Biochemist: The target is a profilin-1A-like protein from Sycon ciliatum: MSWQQYVDYLLGTKCVTKAAILGLSNGQVWATTPGFAVSAIEVGVLRNAYQNPEDLYSNGLIVAGMHFVFLRRSGESALYGRKGANSGGVCICKTLTALIVGYYENGIQPGSCNAVVEKLGDYLREQHY

The starting minibinder is: MTPYEKYRAGLITLREAVEEVGEKVGNGEPISEEDFEKLEEAAANDPKFLAQLKALRQYQREQ

Modelled complex:
Amino acid sequence: MSWQQYVDYLLGTKCVTKAAILGLSNGQVWATTPGFAVSAIEVGVLRNAYQNPEDLYSNGLIVAGMHFVFLRRSGESALYGRKGANSGGVCICKTLTALIVGYYENGIQPGSCNAVVEKLGDYLREQHY
Amino acid sequence: MTPYEKYRAGLITLREAVEEVGEKVGNGEPISEEDFEKLEEAAANDPKFLAQLKALRQYQREQ
């Protein structure tokens, strides 16, 4: 399955409105949703936050130029953020080699997005990614 | 028990309480203004935890 097929899979769940998969080490875009531009600088900041999530308390999560309030880390792999009551949120899941980003708009349950992004992350880790 | 009550009882650390607050706020389970104030007081010497509590409190108010 191509990286774009994984992005298309997330979008097809209808629990994720935009998705991207980035190379963890260099922030290179492996696949994304048209117009959803997660930068290499943003990937670098997110990568380092898994070791030091307290740095997110002041700065929040920055994804594709959007700012989200950092809510919490889930295990060693997932970060959750919310933009506001009438906005959306984000789930960011780290694997061995990739960062999976799922953004959802208002009207989608945060837990639904989190679950499908983390499930894909678990699958990719099992495939040694 | 609330995250503050667990913290005061010694059942969880301040970090764990802040993380539980984030989970509850993110799931739409409100934290009282009084509990935020008590947790912020407990975090007074922990600038990153204090900042996170203030951010979560403001986010909840905007719901």

Structural biologist: Every structure and outcome here comes from prediction, and none from a binding measurement.

Biochemist: The first design is Q52→E, in the binder's fourth helix. The starting binder has no reliable placement on the target, so Q52 has no assignable partners. Does the swap improve predicted binding?

Structural biologist: No, it makes it worse. The variant isn't reliably placed either, so contacts can't explain why.

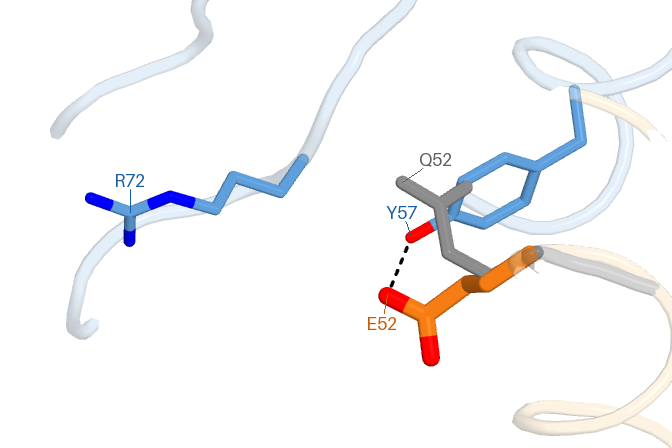
Q52→E near target Y57 and R72, with the old binder overlaid on the new pose, the old side chain gray, the new one orange and target residues blue. Each close-up shows one of several predicted models, with close polar atoms joined by dashes; the text counts only contacts that most of the models share.

Biochemist: E23, in helix 2, also lacks defined partners. Suppose I say E23→W would impair recognition. True?

Structural biologist: True, as predicted. The large aromatic side chain brings no dependable pose, and the cause is unclear.

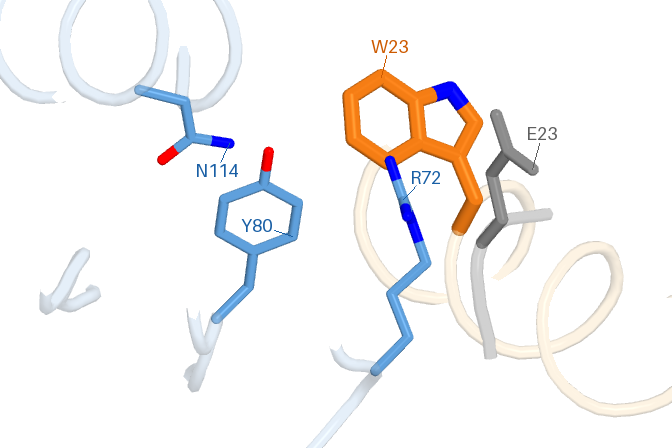
E23→W with target R72, Y80 and N114.

Biochemist: Q63→R changes the binder's last residue, again without known contacts. Is this a poorer binder than the parent sequence, our best so far?

Structural biologist: Yes, it is predicted to be poorer, with no trustworthy interface to interpret.

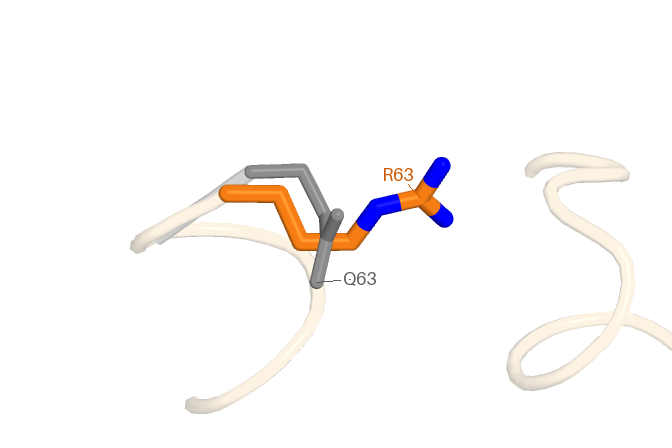
Q63→R, with the old binder overlaid on the new pose and no target residue near enough to draw.

Biochemist: How does F49→M, at a helix 4 position with no established partners, change affinity?

Structural biologist: It probably leaves predicted affinity unchanged. With ring or flexible chain, the placement is uncertain.

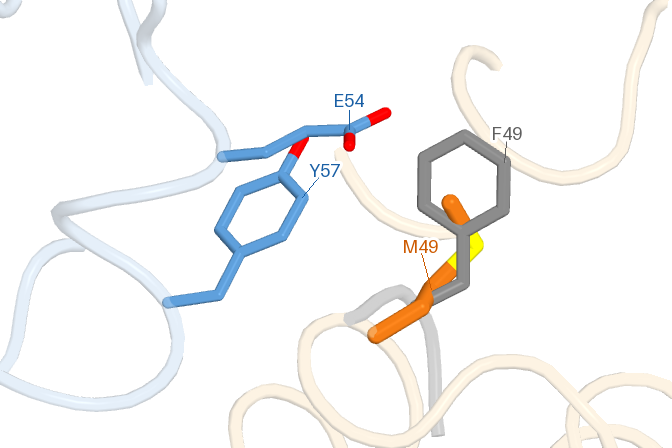
F49→M with target E54 and Y57.

Biochemist: E37→D shortens an acid in helix 3, likewise without defined contacts. Does it improve binding?

Structural biologist: No, the prediction is roughly neutral, and the pose remains unresolved.

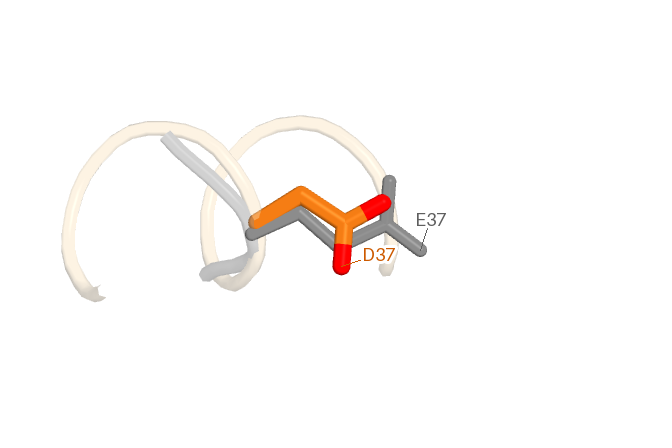
E37→D, with no target residue near enough to draw.

Biochemist: G26, in helix 2, has no side chain or assignable contacts. Would G26→E impair recognition?

Structural biologist: No, predicted recognition improves, and a credible pose appears. E26 lies against the target's L71 and Y80 and forms a salt bridge with its R72. Having a side chain that reaches these strand residues probably anchors the helix. This becomes the parent sequence.

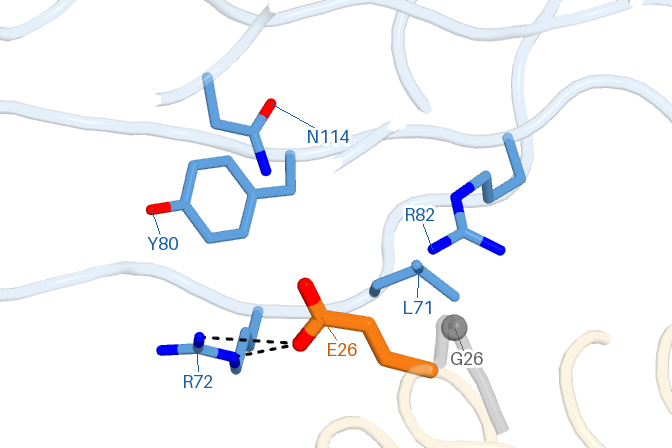
G26→E with target L71, R72 and Y80.

Biochemist: E26→Q removes the charge from that residue touching L71, Y80 and R72. Is the variant a poorer binder?

Structural biologist: No, it is predicted to be far better, and we keep it. Q26 retains L71 and Y80, and both rests against R72 and hydrogen-bonds to it. The binder's Y59 also gains contact with L71. I infer that a neutral amide suits this partly greasy site because it is easier to shield from water than a carboxylate.

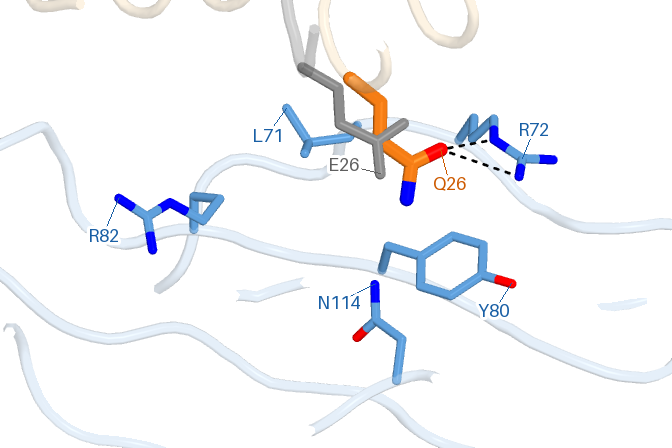
E26→Q with target L71, R72 and Y80.

Biochemist: The binder's E19, in helix 2, forms a salt bridge with target R73. How does E19→D change affinity?

Structural biologist: The modelled affinity stays about the same. D19 gives up the bridge and hydrogen-bonds to target Y57, which may compensate. We stay with E19.

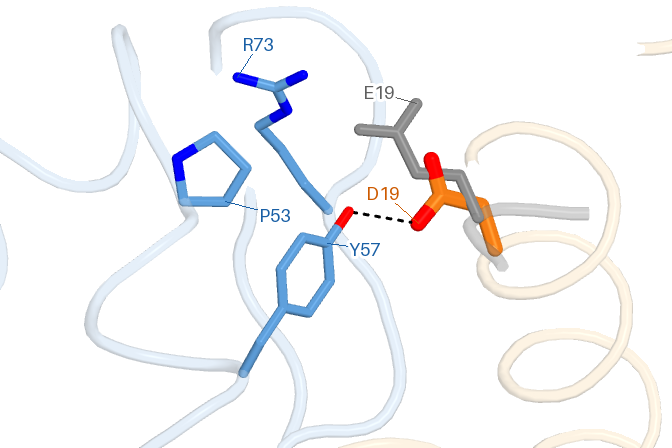
E19→D with target P53, Y57 and R73.

Biochemist: The binder's Q52 now sits against target Y57 and hydrogen-bonds to the backbone of F70. Does Q52→H improve binding?

Structural biologist: No, predicted binding is much worse, and the pose becomes unreliable. In this parent sequence, the rigid ring may be unable to replace the flexible amide's bond.

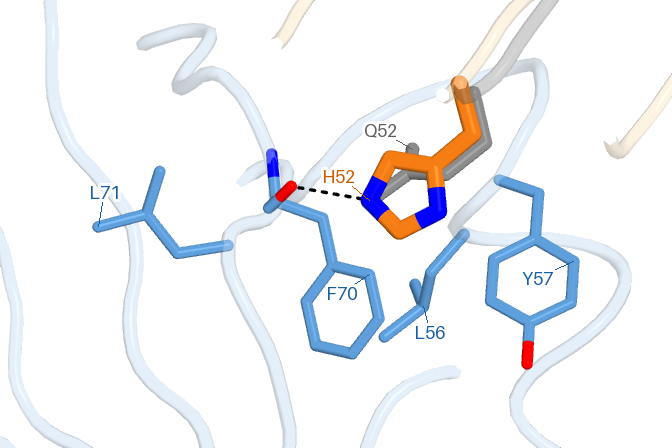
Q52→H with target L56, Y57, F70 and L71.

Biochemist: The binder's R15, in helix 2, pairs with target E54 but lies near the like-charged R73. R15→W would impair recognition: true?

Structural biologist: True, and severely in the prediction, with no dependable pose left. Tryptophan removes the repulsion but also the salt bridge, and may be too bulky for these polar surroundings.

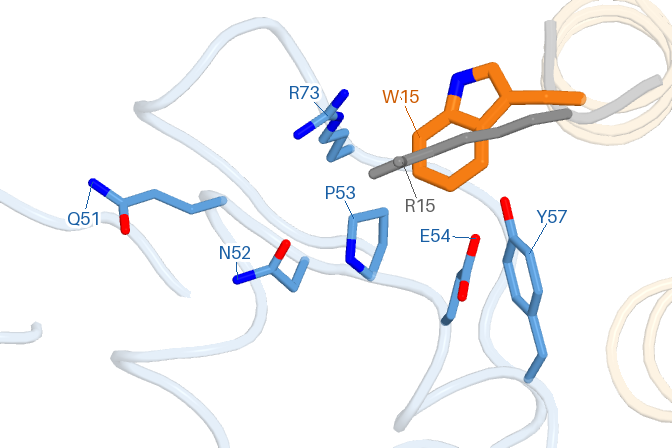
R15→W with target E54, Y57 and R73.

Biochemist: Back to E19 and its bridge to R73. Is the E19→S design a poorer binder?

Structural biologist: Yes, far poorer by prediction, and no longer reliably placed. Since aspartate is tolerated, serine probably lacks the charge or reach needed here.

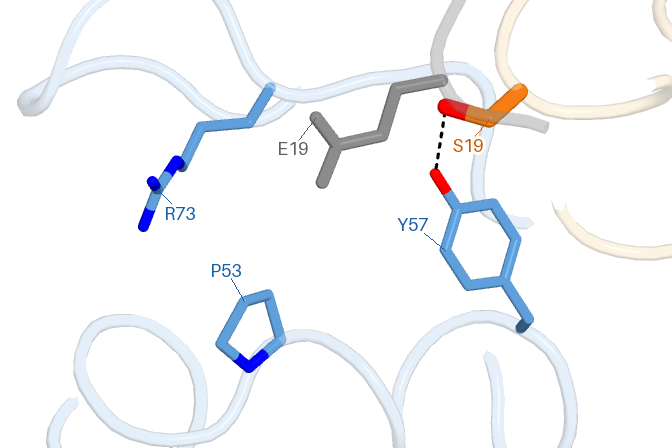
E19→S with target P53, Y57 and R73.

Biochemist: How does E19→K, at that same partner of R73, change affinity?

Structural biologist: Predicted affinity drops sharply, and the pose is again in doubt. Lysine would put a positive charge near R73. Together, these swaps suggest that position 19 needs an acid.

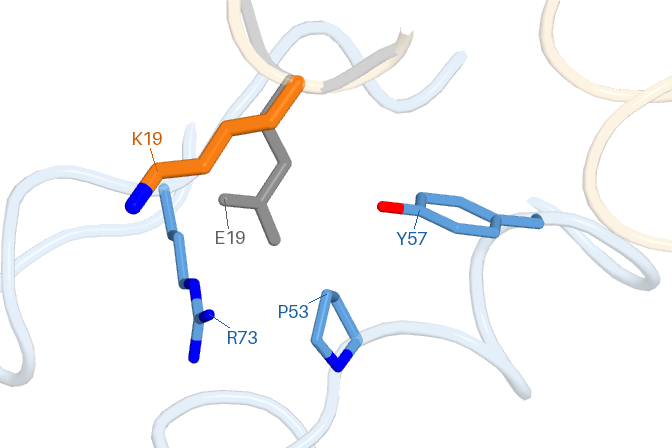
E19→K overlaid on the parent sequence's pose, with target P53, Y57 and R73.

Biochemist: The binder's Y59, in helix 4, touches target L71 and R82 and hydrogen-bonds to R82. Does Y59→F improve binding?

Structural biologist: No, computed binding is far worse, with no credible placement. Only the hydroxyl is removed, so its bond to R82 is probably important.

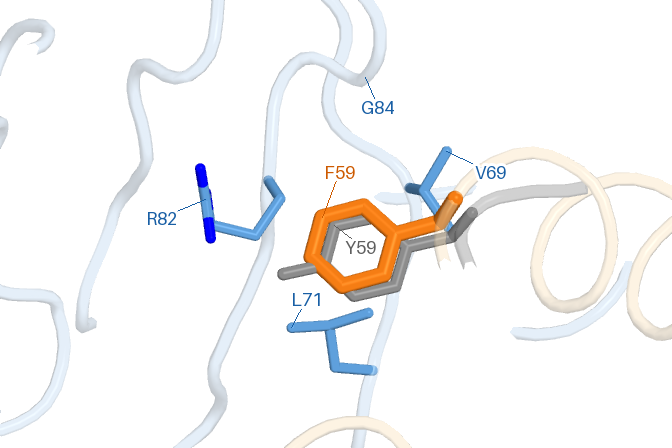
Y59→F with target V69, L71, R82 and G84.

Biochemist: R15→E reverses the charge that pairs with target E54 and sits near R73. Would it impair recognition?

Structural biologist: No, recognition is predicted to improve. E15 leans on target Y57 and hydrogen-bonds to it. The binder's E19 gains a bond to Y57 too, while Y59 loses its L71 contact. Given the tryptophan result, removing the repulsion seems insufficient; the new bonds probably help outweigh the lost bridge. This is the new parent sequence.

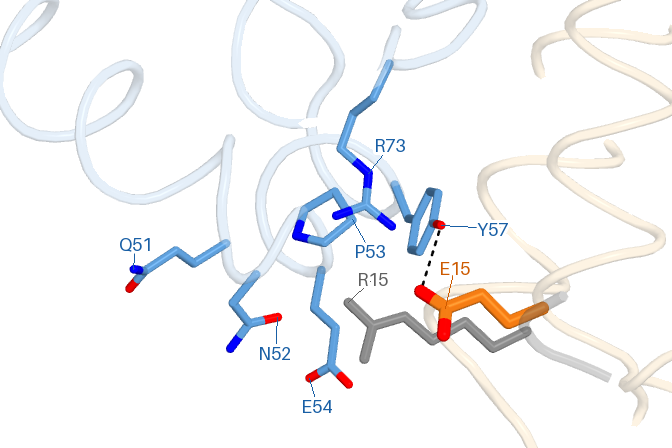
R15→E with target E54, Y57 and R73.

Biochemist: The binder's F49 now rests on target Y57. Is F49→H a poorer binder?

Structural biologist: Yes, the prediction is poorer. H49 still touches Y57, and Y59 regains L71, but E15 loses its contacts with Y57 and E19 its bond there. The smaller, more polar ring may hold that tyrosine less well against the acids.

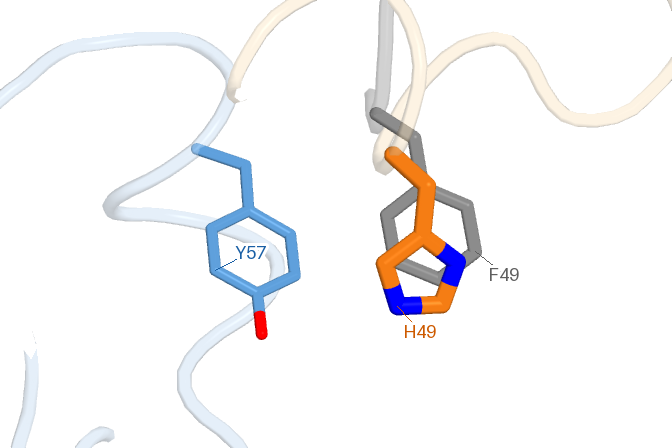
F49→H with target Y57.

Biochemist: Q52 still touches Y57 and bonds to the F70 backbone. How does Q52→H change affinity now that the binder has E15?

Structural biologist: It probably leaves predicted affinity unchanged. H52 nestles against Y57 and F70, and its backbone hydrogen-bonds to that of Y57. The two Q52→H designs differ only at position 15, so E15 apparently steadies the interface enough to tolerate histidine. Q52 stays.

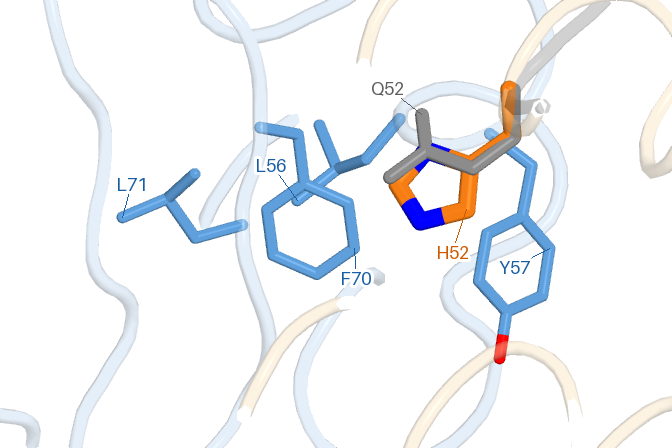
Q52→H in the E15 binder, with target L56, Y57, F70 and L71.

Biochemist: Which design is best overall?

Structural biologist: The one carrying R15→E/G26→Q, which has a well-defined modelled interface and is predicted to bind far better than the start: MTPYEKYRAGLITLEEAVEEVGEKVQNGEPISEEDFEKLEEAAANDPKFLAQLKALRQYQREQ

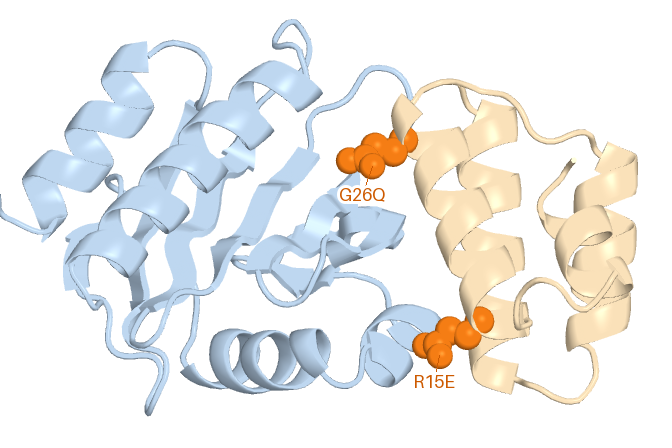
The final complex, with the target pale blue, the binder pale orange and side chains that differ from the start as orange spheres.

Biochemist: What does this target want from a binder?

Structural biologist: The predictions favor helices 2 and 4 gathered around target Y57 and the neighboring strands. On helix 2, they favor acids at 15 and 19, both bonding to Y57, with E19 also pairing with R73. At 26, neutral glutamine does best against L71, R72 and Y80.

On helix 4, they favor phenylalanine at 49 against Y57, glutamine at 52 reaching the F70 backbone, and tyrosine at 59, bonding to R82 and touching V69 and G84. Binder E23 also contacts R72, K48 contacts E54 and Y57, and L56 contacts L71, though no swap tests these three in a well-defined pose.

The predictions argue against tryptophan at 15, serine or lysine at 19, histidine at 49 and losing the hydroxyl at 59. Histidine at 52 is tolerated only alongside E15.